Mutations in a minibinder against a Methylobacterium Tat pathway signal protein

The target is a Tat pathway signal protein from Methylobacterium, possibly just one domain of it.

Target sequence: MRRAVLAGTLTLAIAGSASALPGRIPTFEKVAFAGRTLRVASLSALDQACQSLGPLAISLIDVPHAGRVTVEHGRDYPNFSALNTRSRCNTRKVPSTVILYTPAPGYTGSDEFAIEIVGPHGNVGRARYEISVR

Starting binder sequence: MIAEILVFDIESGKEITVDLKPLSKDILEATFTHKGKKVTVEINVKGSKESVQRKVKSKLRKKGFKNADVEVVKDKNGFLFVYIEL

Co-folded model of the target and the binder:
């Protein structure tokens, strides 16, 4: 049975639960700049040998009102904490799912969105982002 | 409650249902079933993310989980999310 848990890779933004509880969604603040795309998060699912378990599926549960969220699949560094057994994976780029936010042209002000992240074994995480566009 | 605890089985990747009971302002009792056995652990969420991480790993080791991984995330409001892989 392959490991599919994403919690270690999701330290920047993402955790949620497929449990029956309505659960609090972690909320993060980000700063974007008008006319520029912001890399909001870079997510990966890795086993103990730093091998990718597959891409993450992203859906919006709350859409931004003044920008657009896009999802790209690329390569990036994981961000496991130093005490995580996979922290050694942080030194190399791995297949990653990247969440991008682009404000509408000319917009400054606040925006927000929330995502649902589905891992390779159906595990679900959620995160909310409050964006200040300057 | 100032924290949420999420537990995952590392081999299957599936989330394990956790019953949380506040015991004091800084201590939660987490109860879950892993591999057919009921486990109850007291988790102290006071302090820095790193301090909480170390304390949770130590409690899990005393319950026989010497290789558990713990990640702690604090959101903008100071609420802690404690992620445990068993």
């Amino acid at each position: 049975m392959r490991r599919a848990v994403l919690a270690g890779t999701l330290t920047l933004a993402i955790a949620g639960s497929a449990s029956a509880l309505p659960g609090r969604i972690p909320t993060f603040e980000k700063v974007a700049f008008a006319g520029r795309t912001l890399r909001v998060a870079s997510l990966s699912a890795l086993d103990q040998a730093c091998q990718s378990l597959g891409p993450l599926a992203i859906s919006l549960i709350d859409v931004p009102h003044a920008g657009r969220v896009t999802v790209e699949h690329g390569r990036d560094y994981p961000n496991f904490s130093a005490l995580n057994t996979r922290s050694r994976c942080n030194t190399r780029k791995v297949p990653s799912t990247v969440i991008l936010y682009t404000p509408a042209p000319g917009y400054t002000g606040s925006d927000e969105f929330a995502i649902e992240i589905v891992g390779p074994h159906g595990n679900v995480g959620r995160a909310r982002y409050e964006i200040s566009v300057r | 409650m100032i924290a949420e605890i999420l537990v995952f089985d590392i081999e299957s990747g599936k989330e394990i249902t956790v019953d949380l009971k506040p015991l004091s302002k800084d201590i939660l009792e987490a109860t879950f079933t892993h591999k057919g056995k009921k486990v109850t652990v007291e988790i102290n969420v006071k302090g820095s993310k790193e301090s909480v991480q170390r304390k949770v790993k130590s409690k899990l080791r005393k319950k026989g989980f010497k290789n558990a991984d713990v990640e702690v995330v604090k959101d903008k409001n100071g609420f802690l999310f404690v992620y445990i892989e068993l």

All structures and binding outcomes here are computed predictions, not measurements.

The first candidate is Gln53→Val + Phe81→Glu. In the binder's helix, Gln53 hydrogen-bonds to target Ser81 and touches Leu83, while Phe81, on a binder strand, rests against target Arg24 and Pro26. Provided both mutations are present, the binder's predicted hold loosens sharply. No reliable placement on the target emerges. Trading an aromatic ring for a charge may be costly, as may putting a β-branched residue in a helix, but the two effects cannot be separated.

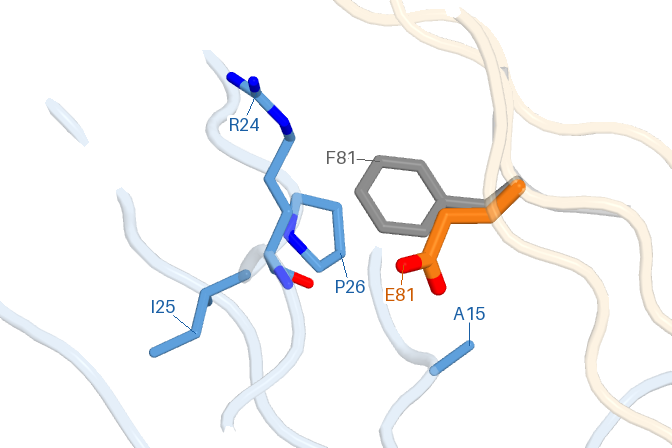
Phe81→Glu, laid onto the earlier pose near target Arg24, Ile25 and Pro26, with the old side chain gray, the new one orange and target residues blue. In every panel, a dashed line is a polar contact in that particular model; some don't hold up in repeat predictions, and the text doesn't count them.

Next comes Lys76→Phe + Glu85→Tyr. The binder's loop residue Lys76 pairs backbones with target Thr27, touches Glu29 and forms a salt bridge with Glu130. Its strand residue Glu85 touches target Val5 and forms a salt bridge with Arg86. If these mutations are introduced, binding is expected to weaken greatly. The binder docks differently, with Phe76 against the target's Gly16 and Leu53, and Tyr85 against its Arg24. Losing the charge pairs probably removes what held the original arrangement.

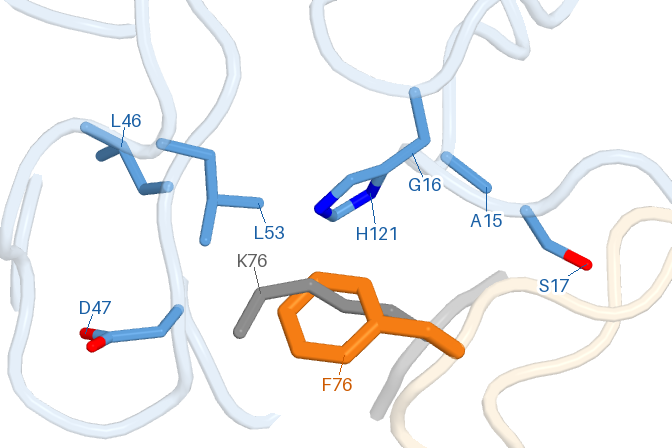
Lys76→Phe, with the old binder laid onto the new pose, near target Gly16, Ser17 and Leu53.

Val73→Ala shortens a binder strand residue that leans on target Phe28. When you put it into the binder, predicted affinity holds, and the starting design stays in place. Ala73 only grazes target Pro26, and the binder shifts. Its Asp75 leaves target Pro26 and Thr27 for a salt bridge with Arg24, and its Lys74 pairs backbones with Thr27, which may offset the losses.

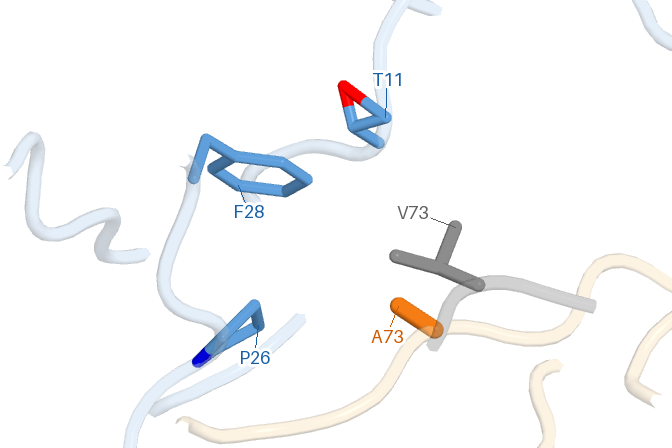
Val73→Ala with target Thr11, Pro26 and Phe28.

Gln53→Leu changes only the helix residue that meets target Ser81 and Leu83. Its predicted effect on binding is favorable, and this becomes the working design. Leu53 gives up the hydrogen bond but stays against target Leu83, which binder Lys57 now also touches. Elsewhere, binder Phe8 reaches target Ala15 and binder Glu15 bonds to the Gly16 backbone. Leucine suits both a helix and a nonpolar partner, which likely outweighs the lost bond.

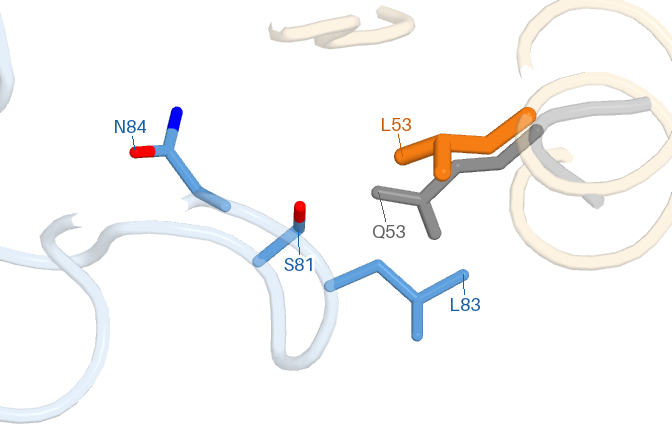
Gln53→Leu with target Ser81, Leu83 and Asn84.

Lys57→Pro alters the binder residue one helical turn along, also against target Leu83. Relative to the working design, it makes the modelled interaction weaker. Pro57 has no lasting target contact, and binder Glu15 loses its bond to target Gly16. Proline lacks the reach of lysine's hydrocarbon stem and has no backbone amide hydrogen, so it probably both uncovers Leu83 and strains the helix.

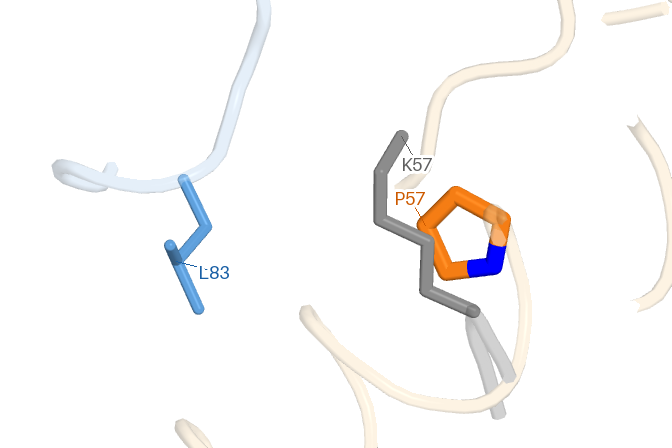
Lys57→Pro with target Leu83.

Phe8→Leu replaces a ring on the binder's first strand that lies along target Ile14, Ala15 and Gly16. With it, the modelled complex seems just as tightly bound, and Phe8 is kept. Leu8 makes no consistent contact, suggesting that the ring contributes little in this pose.

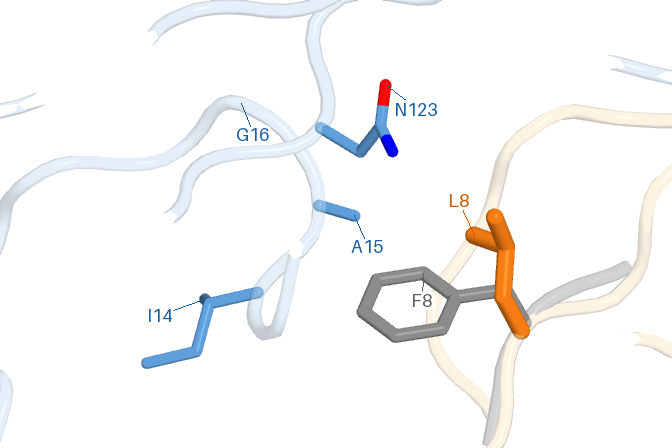
Phe8→Leu with target Ile14, Ala15, Gly16 and Asn123.

On the same strand, Leu6→Arg changes a residue touching target Ala15. Provided it is present, the binder's hold is predicted to tighten, and the mutation joins Leu53 in the working design. Arg6 hydrogen-bonds to the backbones of target Ala18 and Val124 and lies against Ser19. The binder shifts, giving up the contacts of its Phe8 with target Ala15 and its Glu15 with target Gly16. Arginine's long reach and hydrogen-bond donors plausibly suit exposed backbone carbonyls, which leucine cannot bond to.

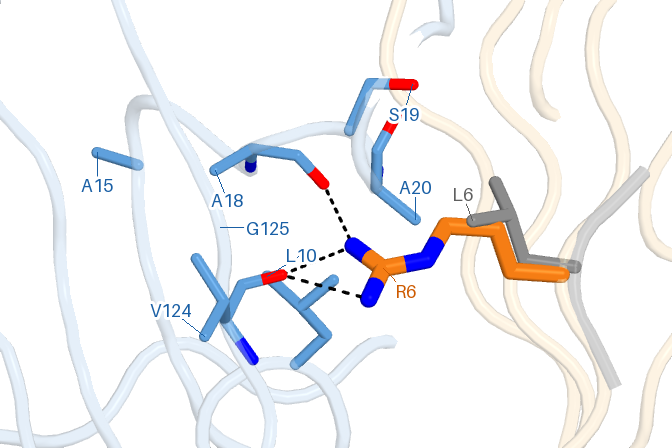
Leu6→Arg with target Ala15, Ala18, Ser19 and Val124.

Phe79→Asp puts an acid on the binder's last strand, where the ring rests on target Arg24. If it is introduced, binding is expected to stay about the same, so Phe79 remains. Despite its opposite charge, Asp79 forms no stable pair with the arginine, which binder Ile2 now touches. The ring appears dispensable.

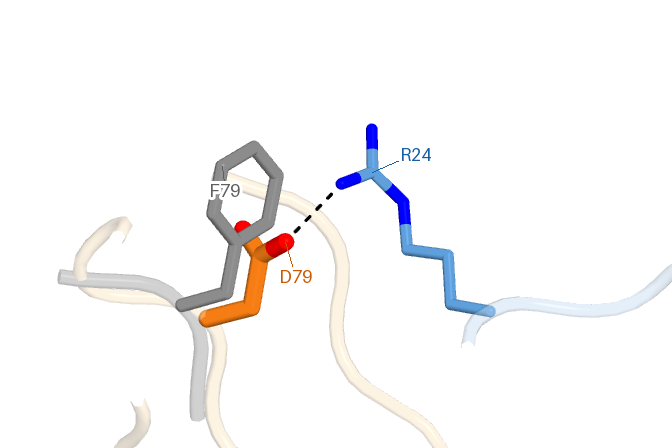
Phe79→Asp with target Arg24.

Glu85→Trp replaces the binder's salt-bridge partner for target Arg86. When you put it into the binder, predicted affinity falls steeply. Trp85 merely brushes Arg86, the pose moves, and binder Phe8 and Gly13 both lose target Asn123. Since this mutation stands alone, it shows that the position matters, most likely because a bulky neutral ring cannot replace the charge pair.

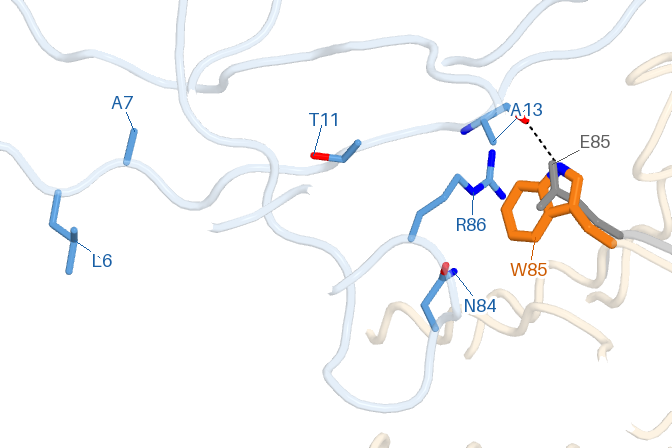
Glu85→Trp with target Thr11, Ala13, Asn84 and Arg86.

Glu11→Asp + Glu85→Arg shortens a binder loop residue that grazes target Arg3 and reverses the charge paired with target Arg86. The predicted effect on binding is strongly detrimental. Asp11 has no settled contact, and Arg85 sits close to the like-charged Arg86. As the binder shifts, its Asp69 loses target Thr85, though it gains a bond to Asn84. The charge reversal is the likelier cause, given the result with tryptophan, but it is not isolated here.

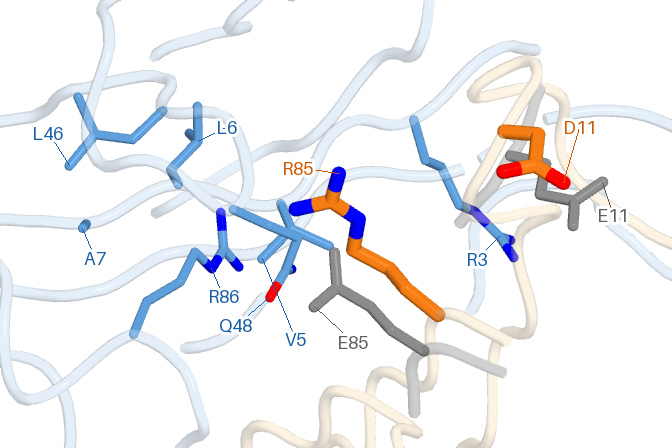
Glu11→Asp + Glu85→Arg with target Arg3, Val5 and Arg86.

Asn67→Trp enlarges a binder loop residue in marginal contact with target Thr85. Relative to the working design, it makes the computed interaction weaker. Trp67 still only skims Thr85, and binder Glu71 fits less closely against target Ser81. The ring gains no useful surface, though the contacts do not fully explain the decline.

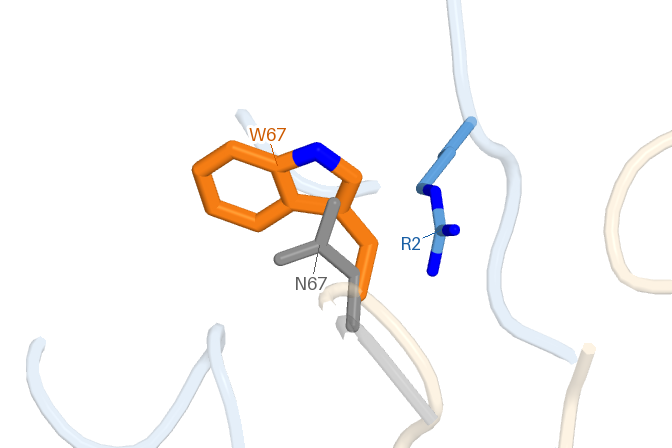
Asn67→Trp with target Arg2.

Glu11→Pro stiffens the binder loop at the residue that grazes target Arg3. With it, the predicted complex seems as tightly bound as before, and it is not adopted. Pro11 faintly contacts target His121, while binder Phe81 gains target Ile25 and binder Phe8 loses Asn123. Position 11 appears to need no acid.

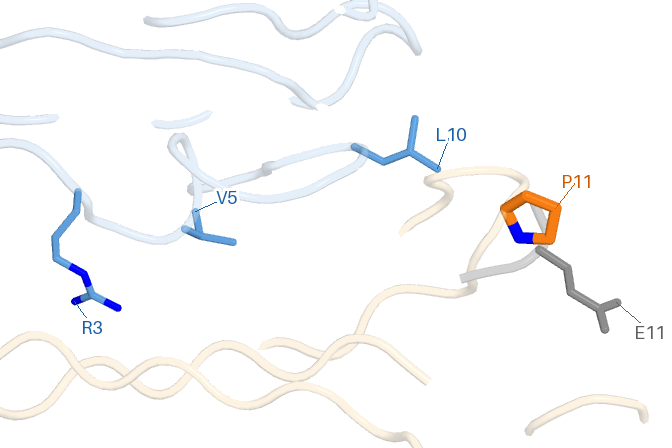
Glu11→Pro with target Arg3, Val5 and Leu10.

Glu71→His + Val73→Asn changes neighbors on one face of a binder strand. Glu71 hydrogen-bonds to target Asn84 and to both the side chain and backbone of Ser81, and Val73 leans on target Phe28. Provided both mutations are present, the predicted hold loosens markedly. In a shifted pose, His71 lies against target Phe80 without those bonds, and Asn73 hardly reaches Phe28. Alanine was tolerated at 73, so suspicion falls on the lost glutamate, although a polar asparagine may add its own cost.

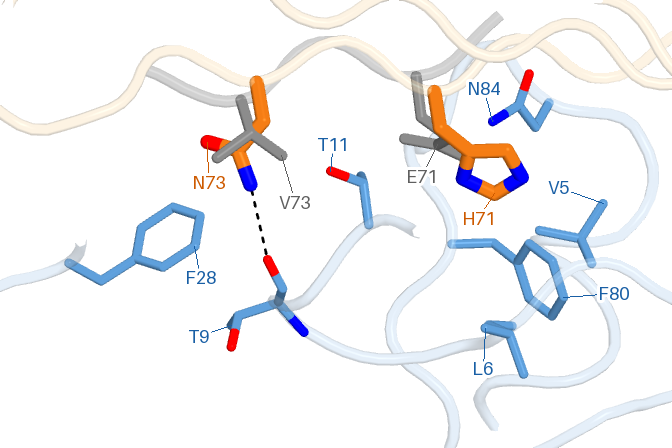
Glu71→His + Val73→Asn with target Phe28, Phe80 and Asn84.

Phe79→Trp enlarges the binder ring on target Arg24. If it is introduced, predicted binding stays about level, and the working design is unchanged. Trp79 keeps the contact, while binder Phe81 picks up target Ile25 and binder Tyr83 picks up Leu12. With both aspartate and tryptophan tolerated, position 79 looks permissive.

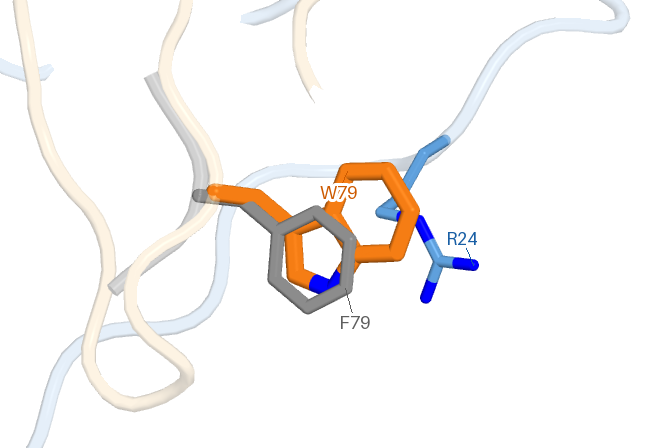
Phe79→Trp with target Arg24.

Lys74→Arg exchanges basic residues at a binder strand position that scarcely reaches target Phe28. When you put it into the binder, computed affinity holds, so Lys74 stays. The pose moves, but Arg74 is equally peripheral, probably leaving little for either side chain to contribute.

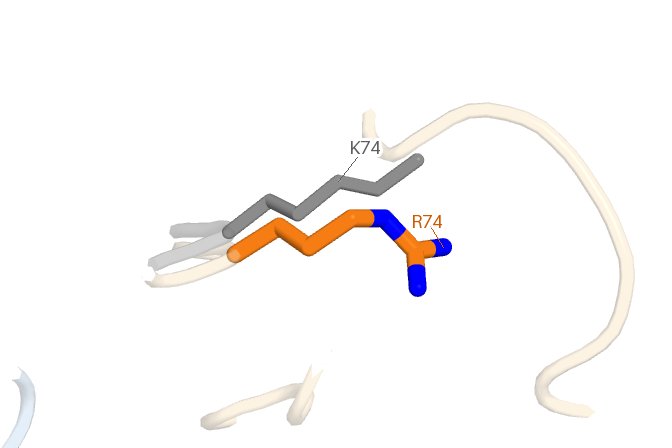
Lys74→Arg, with no target residue near enough to be drawn.

Glu11→Gln + Glu71→Asp neutralizes the binder loop residue near target Arg3 and shortens the acid bonded to target Ser81 and Asn84. The modelled effect on binding is detrimental. Gln11 finds no regular partner, and Asp71 keeps Asn84 but loses Ser81. Binder Lys57 also trades its snug fit against target Leu83 for a bond to that residue's backbone. Since position 11 tolerated proline, the likelier explanation is that aspartate is too short to span Ser81 and Asn84.

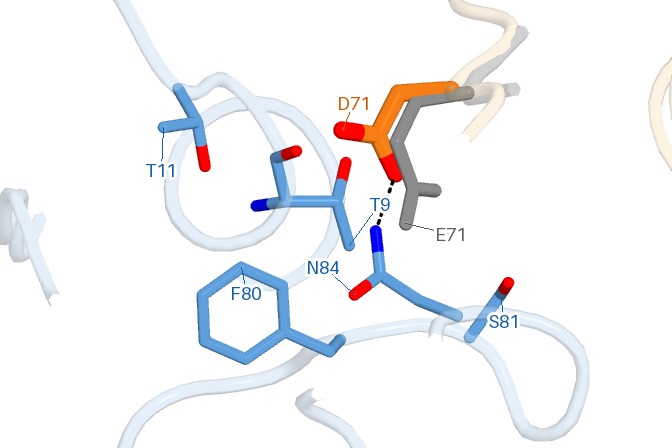
Glu71→Asp with target Phe80, Ser81 and Asn84.

Ile10→Arg + Lys57→Leu changes a binder loop residue that brushes target Arg2 and the helix residue against target Leu83. Relative to the working design, the pair makes the predicted interaction stronger, and both are carried forward. In a shifted pose, Arg10 lies against target Gln48, Leu57 stays on Leu83, and binder Phe81 gains target Ile25. Leucine may cover Leu83 well while preserving the helix, as proline would not. Arg10 sits near the like-charged target Arg86, so its value is uncertain, and neither mutation can be credited alone.

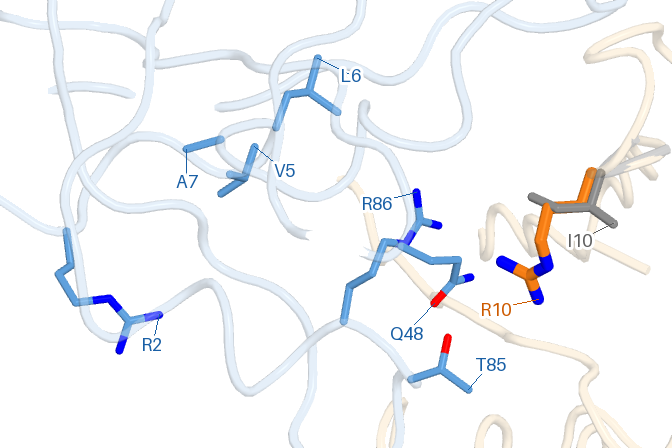
Ile10→Arg with target Arg2, Gln48 and Arg86.

The best design overall therefore carries Leu6→Arg + Ile10→Arg + Gln53→Leu + Lys57→Leu. It is predicted to bind far better than the starting design, with a confidently modelled interface.

Final binder sequence: MIAEIRVFDRESGKEITVDLKPLSKDILEATFTHKGKKVTVEINVKGSKESVLRKVLSKLRKKGFKNADVEVVKDKNGFLFVYIEL

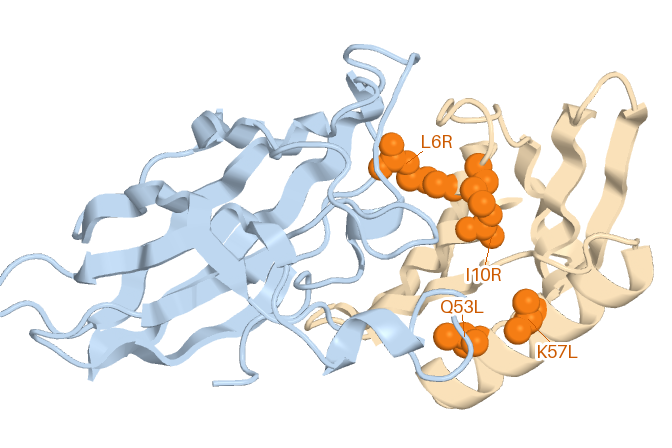
The whole final complex, with the target pale blue, the binder pale orange and the side chains that differ from the start as orange spheres.

Against this target, the predictions favor a binder that engages the loop from Ser81 to Arg86 with both polar and nonpolar groups. Binder position 85 wants an acid for target Arg86, and position 71 appears to need glutamate's reach to Ser81 and Asn84. Leucines at binder positions 53 and 57 cover target Leu83, with the clearer evidence at 53. Away from that loop, arginine is favored at binder position 6, where it bonds to the backbone of target Val124.

The models also support keeping binder Lys76, paired with target Glu29 and Glu130, and binder Phe81, against target Arg24, Ile25 and Pro26, though each was changed only alongside another mutation. Binder Asp69 bonds to target Thr85 but is untested. Binder positions 8, 11, 73, 74 and 79 each tolerate at least one single substitution, without predicted gain. The predictions argue against aromatic or positive side chains at binder position 85, histidine or aspartate at 71, proline at 57 in the helix and tryptophan at 67.